# Reading the interface between a nanobody and an *E. coli* restriction subunit

## The two chains

The target is restriction endonuclease subunit S from *Escherichia coli*, and the sequence used may be just one domain of it. In type I restriction enzymes, this subunit recognises the DNA sequence.

Target sequence: MQILNRFLTAEIRSLFPSEFEETELGWVPKGWKEGTLPEIAFINSTSWTNKNQPDYINYVDLSNAKDGRIYSIEKLSFNDAPSRARRILKKDDLIFGLVRPANRSFAYVHVDGLTGSTGFAVIRAQKTIYKNFIYYFVTYDKNIEELARIADGGAYPAIKPDDICTLPLIIP

The binder is a nanobody, a single antibody domain that reaches its target mostly through three loops, CDR1 to CDR3.

Starting binder: EVQLVESGGGLVQTGDSLRLSCAASGSTFIPFPMAWFRQAPGKQRELVARVFISGETGYADFAKVRFTISRDTAKQTVYLQMSSLRPEDTAVYYCAVLDRGTLYWGQGTQVTVSS

A model of the two together, with the target as the first chain:
Amino acid sequence: MQILNRFLTAEIRSLFPSEFEETELGWVPKGWKEGTLPEIAFINSTSWTNKNQPDYINYVDLSNAKDGRIYSIEKLSFNDAPSRARRILKKDDLIFGLVRPANRSFAYVHVDGLTGSTGFAVIRAQKTIYKNFIYYFVTYDKNIEELARIADGGAYPAIKPDDICTLPLIIP
Amino acid sequence: EVQLVESGGGLVQTGDSLRLSCAASGSTFIPFPMAWFRQAPGKQRELVARVFISGETGYADFAKVRFTISRDTAKQTVYLQMSSLRPEDTAVYYCAVLDRGTLYWGQGTQVTVSS
Repeated sequence: MQILNRFLTAEIRSLFPSEFEETELGWVPKGWKEGTLPEIAFINSTSWTNKNQPDYINYVDLSNAKDGRIYSIEKLSFNDAPSRARRILKKDDLIFGLVRPANRSFAYVHVDGLTGSTGFAVIRAQKTIYKNFIYYFVTYDKNIEELARIADGGAYPAIKPDDICTLPLIIP
Repeated sequence: EVQLVESGGGLVQTGDSLRLSCAASGSTFIPFPMAWFRQAPGKQRELVARVFISGETGYADFAKVRFTISRDTAKQTVYLQMSSLRPEDTAVYYCAVLDRGTLYWGQGTQVTVSS
């Protein structure tokens, strides 16, 4: 049985539908099908490297994201930044905390120019039409409960980004 | 549990404007999408407008020229600005939010547009 049947009830689908049937602004999906998150999202695709280090970053730590919001952003020189301050964030990214998923350390990114902790999975829509659905899918309570269950299976209560990719999904 | 309180309904004349408000409480989450629906007597409840976490908005065809949805995320409040009101806009207007997979509804606010 697909977990998404309850997520995508008729009422919930009415909140999304016109963006999926596309006009001159995009494509027209014939119907929904089973798939996985990497078919519609890039995950952890851009990071600062030894060759691309900026002088300064606007840093979001794991503790500063919760329930869809970023609460604090700290400007740091790159040389003073924690070693995990490496994920390049873009507007419309979902950042999802990998440690203790039940803590709901996730946020929607509303501006370019931020840097996130490697304690986040950075989930970026491959097309603009997927961005709102990706947020609802990944932050749906039953999916977070499943990720928390996976995290509890280890000595440290964390998941890997690939664990998010195992969640059952119906995509457009 | 999310609780929703609508306000701003009332009796107005054709051509008037009216602003509805909906405040969400009882959750630390930012509910999304937040939406307005309406139900006229003897009719099914229908979507009017919605706003997603991204800030993107969407409208039913009847609303897209005359109505504007907006939100104040800090106050967890969504607004519906209605302009050029017509008698056929008479309905109970409901706020709705999708929060953690559950669609929550307010009690509704009556809008009556006289000719």

Numbering is sequential along each chain, not an antibody scheme. All the structures here are computed, and each mutation's effect was inferred from how a structure prediction model rated the interface; nothing was measured.

## The site

The starting nanobody was modelled against two stretches of target helix, one around E11, I12, L15 and F16, the other around N132, Y135 and Y136. The middle of the site was greasy and aromatic: the binder's F52 touched L15, F16, N132 and Y136, while P33 and L98 also lay against L15 and Y136. Polar contacts surrounded it. R50 hydrogen-bonded to the backbone of the target's L15 and formed a salt bridge with E19, and S54 and E56 both hydrogen-bonded to N132. In CDR3, R100 lay between the target's R104 and D141, one charged like itself and the other opposite.

Each mutant below carried one mutation on top of the best design so far, called the reference.

## CDR2 beside N132

Following S54->I, the complex with the target was predicted to be far less stable. S54 sits in CDR2, where it had touched the target's Y108 and hydrogen-bonded to N132. The model found no dependable placement for the mutant, so there were no new contacts to read. A likely reason is size, since isoleucine is much bulkier than serine. The reference stayed as it was.

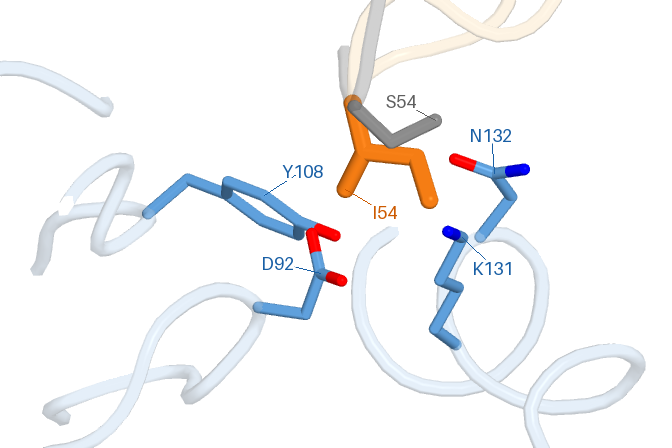
S54->I in close-up, laid onto the earlier design's pose, with the old side chain in gray, the new one in orange and the target's D92, Y108, K131 and N132 in blue. The close-ups each come from a single predicted structure, whose polar contacts are dashed; the text counts only contacts that most of the models share.

In the F52->R variant, the binder's predicted hold on the target was much weaker. F52, also in CDR2, had been in the greasy middle of the site, against the target's L15, F16, N132 and Y136. Again the model could not place the mutant reliably. Arginine is charged and has no aromatic ring, which probably suits those largely hydrophobic and aromatic neighbours poorly. F52 was retained.

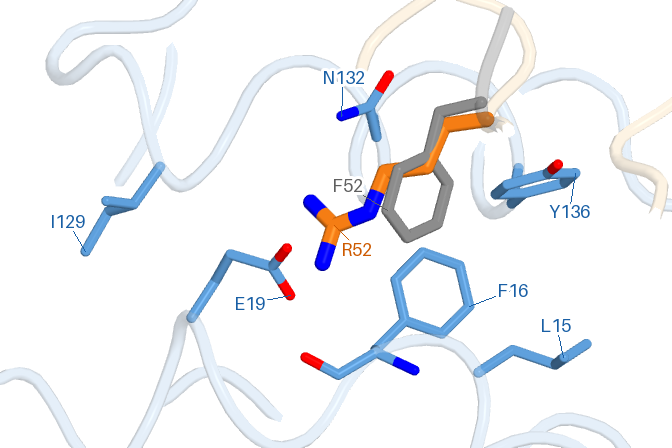
F52->R in close-up, laid onto the earlier design's pose, with the target's L15, F16, E19, I129, N132 and Y136.

Carrying S54->F, the complex with the target was predicted to be far less stable than the reference. The serine's contact with the target's Y108 and its hydrogen bond to N132 were at stake once more, and no trustworthy pose emerged to show what replaced them. Phenylalanine is aromatic where isoleucine is not, but both are large, so bulk remains the simplest inference. S54 stayed.

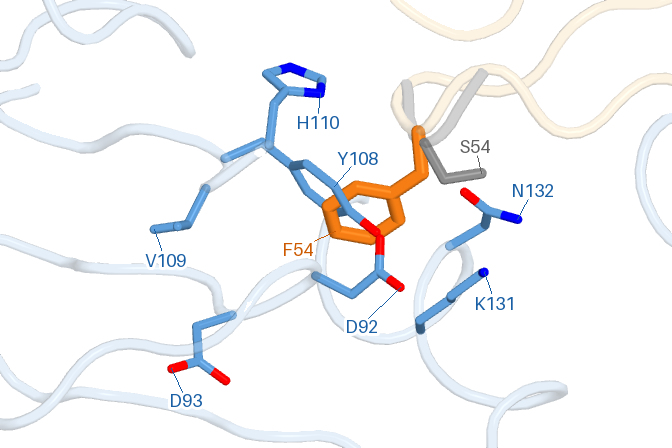
S54->F in close-up, laid onto the earlier design's pose, with the target's D92, D93, Y108, V109, H110, K131 and N132.

E56->D on the target was a probable improvement, by the model's reckoning. E56 is in CDR2 and had hydrogen-bonded to the target's N132. The aspartate kept that bond and added a salt bridge with the neighbouring K131. Both residues are acidic, but aspartate is shorter, and that length may suit this pair of partners better. The mutation was kept, and the design with D56 became the reference.

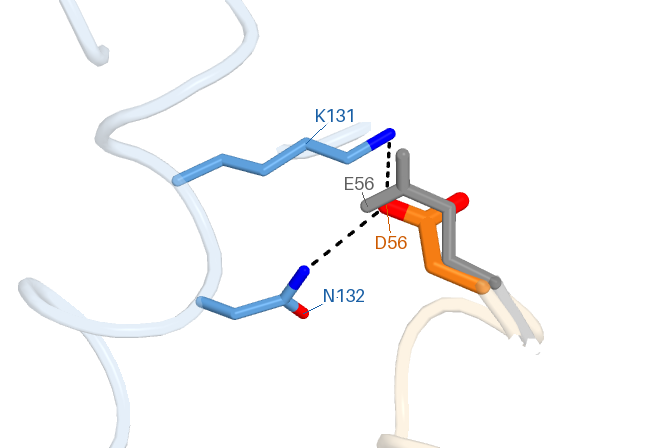
E56->D in close-up, with the target's K131 and N132.

## CDR3 and CDR2 around the helices

Variant R100->G, scored against the target, showed no clear predicted change in affinity. R100 is in CDR3, and its side chain had rested against the target's R104 and D141. Glycine made only slight contact with Y140 and D141, while the binder's F37 gained contact with E11. The loss of arginine's contacts may have been offset by removing a positive charge from beside R104. The reference kept R100.

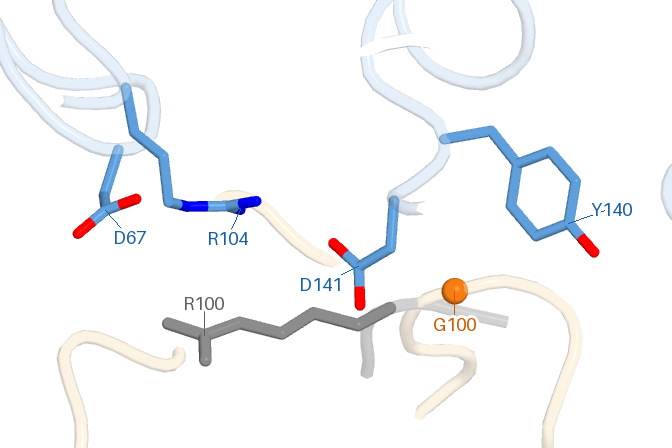
R100->G in close-up, with the target's D67, R104, Y140 and D141.

Versus the reference, R50->I was predicted to bind worse. From CDR2, the side chain of R50 had hydrogen-bonded to the backbone of the target's L15 and packed against that residue. I50 had no steady contact with the target, and the whole pose shifted. S54 moved against K131 and L98 against F7, but F52 lost F16, L98 lost L15 and W105 lost E11. Isoleucine's side chain cannot hydrogen-bond, which probably cost the anchor at L15. R50 stayed.

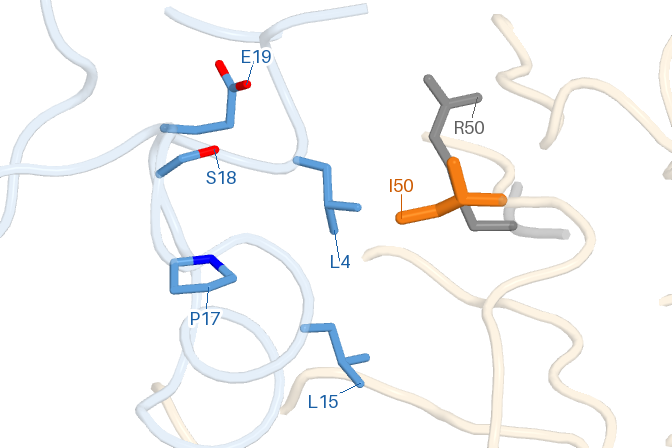
R50->I in close-up, with the target's L4, L15, P17, S18 and E19.

Following S54->Y, the complex with the target was predicted to be far less stable. Here the new side chain did carry a hydroxyl group, as serine does, so a lack of polarity cannot be the whole story at this position. The model still gave no reliable pose, and the serine's links to the target's Y108 and N132 could not be shown to survive. Size is the reason that fits isoleucine, phenylalanine and tyrosine alike. S54 was retained.

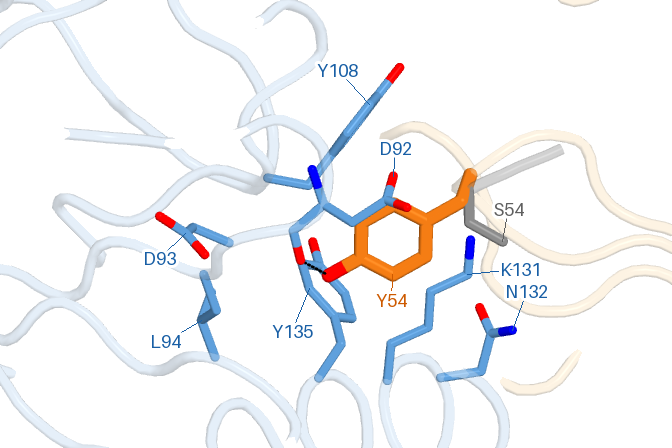
S54->Y in close-up, laid onto the earlier design's pose, with the target's D92, D93, L94, Y108, K131, N132 and Y135.

In the L98->W variant, the binder's predicted hold on the target was weaker. L98, in CDR3, had nestled against the target's I12 and L15. Tryptophan kept I12 and reached F7, Y136 and Y140, but lost L15. More aromatic contact therefore did not bring a better prediction; the larger side chain may simply fit less well here. L98 stayed.

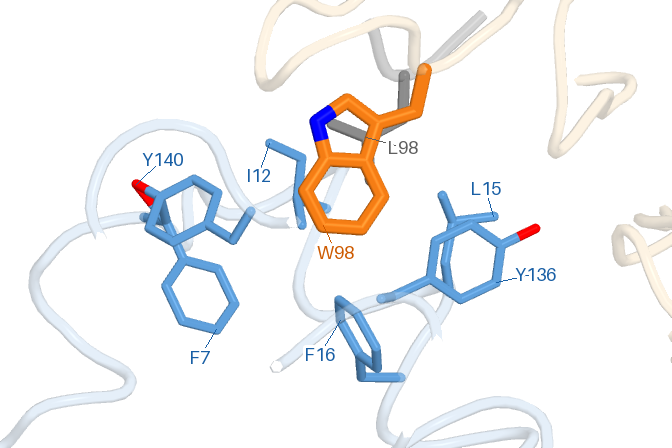
L98->W in close-up, with the target's F7, I12, L15, F16, Y136 and Y140.

## CDR1 facing L15 and Y136

Carrying P33->L, the complex with the target was predicted to be far more stable than the reference. P33 is in CDR1 and had touched the target's Y136. The leucine turned to L15 instead, and its neighbour F32 gained F16, N132 and Y135. There were losses too: F52 and I53 both gave up contact with Y136, and I53 also lost a backbone hydrogen bond to it. Leucine is a larger hydrophobic residue than proline and probably suits the greasy surface at L15. The mutation was kept, so the reference now carried L33 and D56.

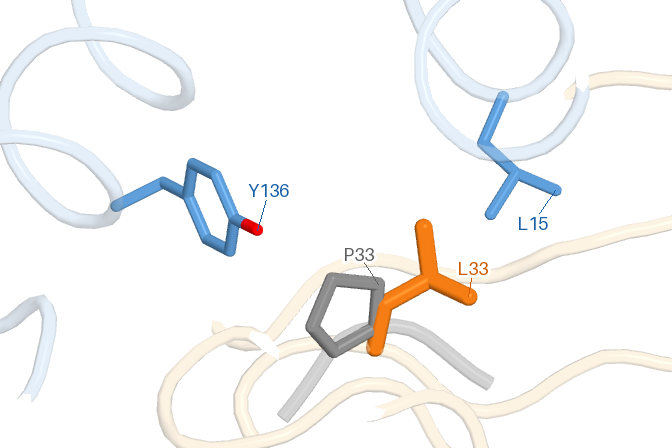
P33->L in close-up, with the target's L15 and Y136.

## CDR3 beside R104 and D141

R100->G on the target, tried again now that L33 was in place, was a probable improvement in the model's view. In this reference, R100 had a salt bridge with the target's D67 as well as its contacts with R104 and D141. Glycine gave those up, but its backbone hydrogen-bonded to the backbone of D141. Nearby, the binder's D99 formed a salt bridge with R104, and I30 gained contact with G68. Removing a positive charge from beside R104 probably helped. The mutation was kept, and the reference became L33, D56 and G100 together.

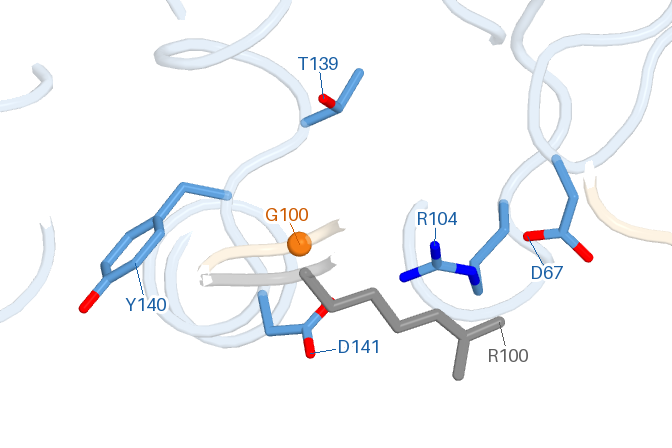
R100->G in close-up, with the target's D67, R104, T139, Y140 and D141.

Variant G100->E, scored against the target, gave a predicted loss in affinity. The backbone hydrogen bond from G100 to the target's D141 disappeared. The glutamate's side chain instead hydrogen-bonded to the backbone of D141 and packed against Y140 and D141. F37, L47 and L98 picked up new contacts with E11, S14 and F16, but L47 lost L15 and D99 lost its salt bridge with R104. The new negative charge sat close to that of D141, a likely source of repulsion. G100 stayed.

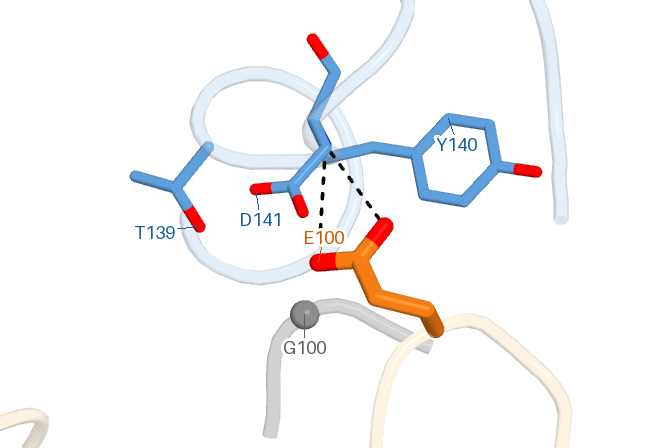
G100->E in close-up, with the target's T139, Y140 and D141.

## CDR2 at K131, and CDR1 at the D67 loop

Versus the reference, D56->W was predicted to bind worse. D56 had a salt bridge with the target's K131 and a hydrogen bond to N132. Tryptophan replaced both with packing against T128, I129 and K131, and S54 also came to rest on K131. The likeliest cost is the lost negative charge opposite a lysine. D56 was retained.

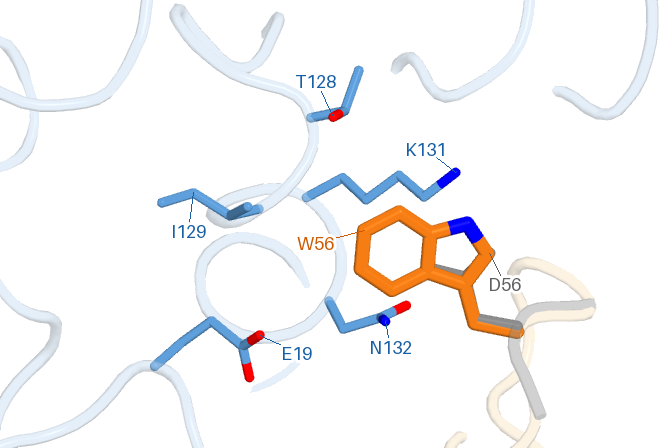
D56->W in close-up, with the target's E19, T128, I129, K131 and N132.

Following I30->V, the complex with the target was predicted to be about equally stable. I30 is in CDR1, with a backbone hydrogen bond to the backbone of the target's D67 and its side chain against G68 and R69. Valine kept all of this, though I53 lost a backbone hydrogen bond to H110. The two side chains are both hydrophobic and close in size, which fits the small effect. The reference kept I30.

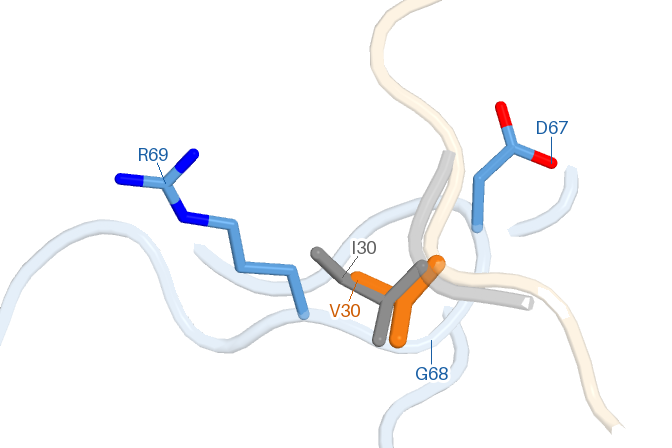
I30->V in close-up, with the target's D67, G68 and R69.

## CDR3 near Y140, and CDR1 once more

In the G101->I variant, the binder's predicted hold on the target was much weaker. G101, in CDR3, had made only light contact with the target's I12, Y136 and Y140. Isoleucine packed against F7 and Y140, and F37 and L98 gained E11 and F16. However, G100 lost its backbone hydrogen bond to D141, and D99 exchanged its salt bridge with R104 for a position near the like-charged D141. A bulky side chain probably disturbed this part of the loop. G101 stayed.

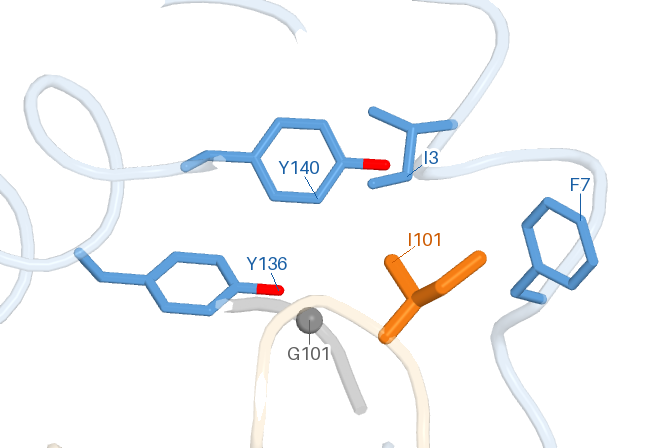
G101->I in close-up, with the target's I3, F7, Y136 and Y140.

Carrying I30->F, the complex with the target was predicted to be about as stable as the reference. Phenylalanine kept the contacts with the target's G68 and R69 and added H110, but the backbone hydrogen bond to D67 went, as did F29's packing on D67. These gains and losses may roughly cancel, and the side chain remained hydrophobic throughout. I30 was retained.

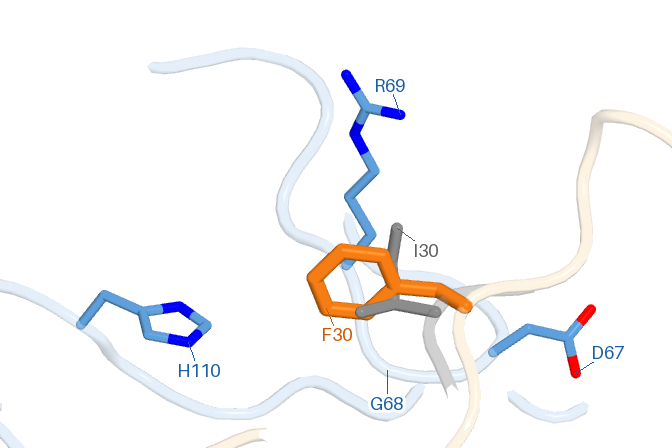
I30->F in close-up, with the target's D67, G68, R69 and H110.

G100->P on the target was a probable impairment, according to the model. Proline kept the backbone hydrogen bond to the target's D141 and added packing against Y136, T139 and Y140. F37 and L47 gained E11 and S14, while L103 lost E11. That one lost contact hardly accounts for the result, so the contacts leave it largely unexplained. G100 stayed.

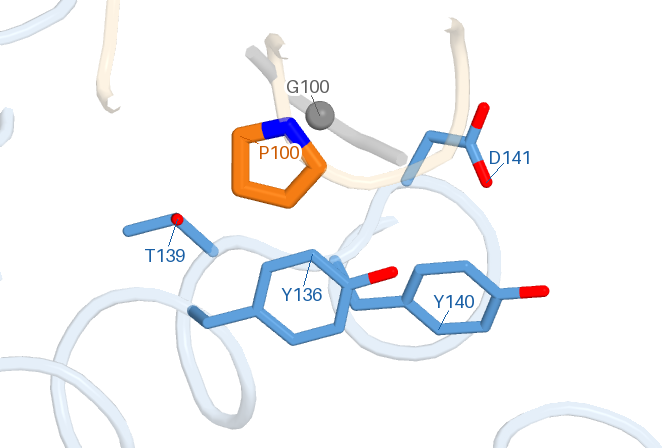
G100->P in close-up, with the target's Y136, T139, Y140 and D141.

## The finished design

The best design overall carried three mutations relative to the start: P33->L, E56->D and R100->G. Its complex was predicted to be far more stable than the starting one.

Final binder: EVQLVESGGGLVQTGDSLRLSCAASGSTFIPFLMAWFRQAPGKQRELVARVFISGDTGYADFAKVRFTISRDTAKQTVYLQMSSLRPEDTAVYYCAVLDGGTLYWGQGTQVTVSS

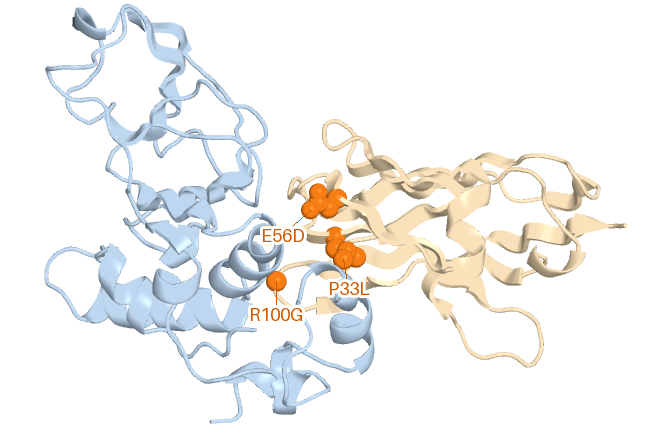
The whole final complex, with the target in pale blue, the binder in pale orange and the side chains that differ from the start as orange spheres.

## What this target wants from a binder

The predictions favor a hydrophobic centre held in place by a few well-matched polar contacts. Facing the target's L15, leucine at 33 was strongly preferred to proline. F52 and L98 belong to the same greasy patch: an arginine at 52 was predicted to be very harmful, and a tryptophan at 98 moderately so. Only one replacement was tried at each, so other hydrophobic residues remain open questions.

Around that centre, position 54 calls for something small. Serine also hydrogen-bonds to N132, and all three bulky replacements fared very badly, including the one with a hydroxyl. Position 56 favors a short acid that can reach both K131 and N132. Position 50 favors arginine, which holds the backbone of L15, at least over isoleucine.

In CDR3, glycine was preferred at 100 over glutamate and proline. Its advantage over arginine appeared only once L33 was present, so that lesson depends on context. Avoid extra negative charge beside D141, and be wary of bulk at 101, where isoleucine was predicted to be very damaging. Position 30 was more forgiving: isoleucine, valine and phenylalanine all came out about level, so a hydrophobic side chain of varying size seems acceptable there.

A broader lesson is that additional contacts did not guarantee a better prediction. The tryptophans at 56 and 98 and the proline at 100 all gained packing and still ranked lower. Whether any of these designs truly binds is unknown until it is tested.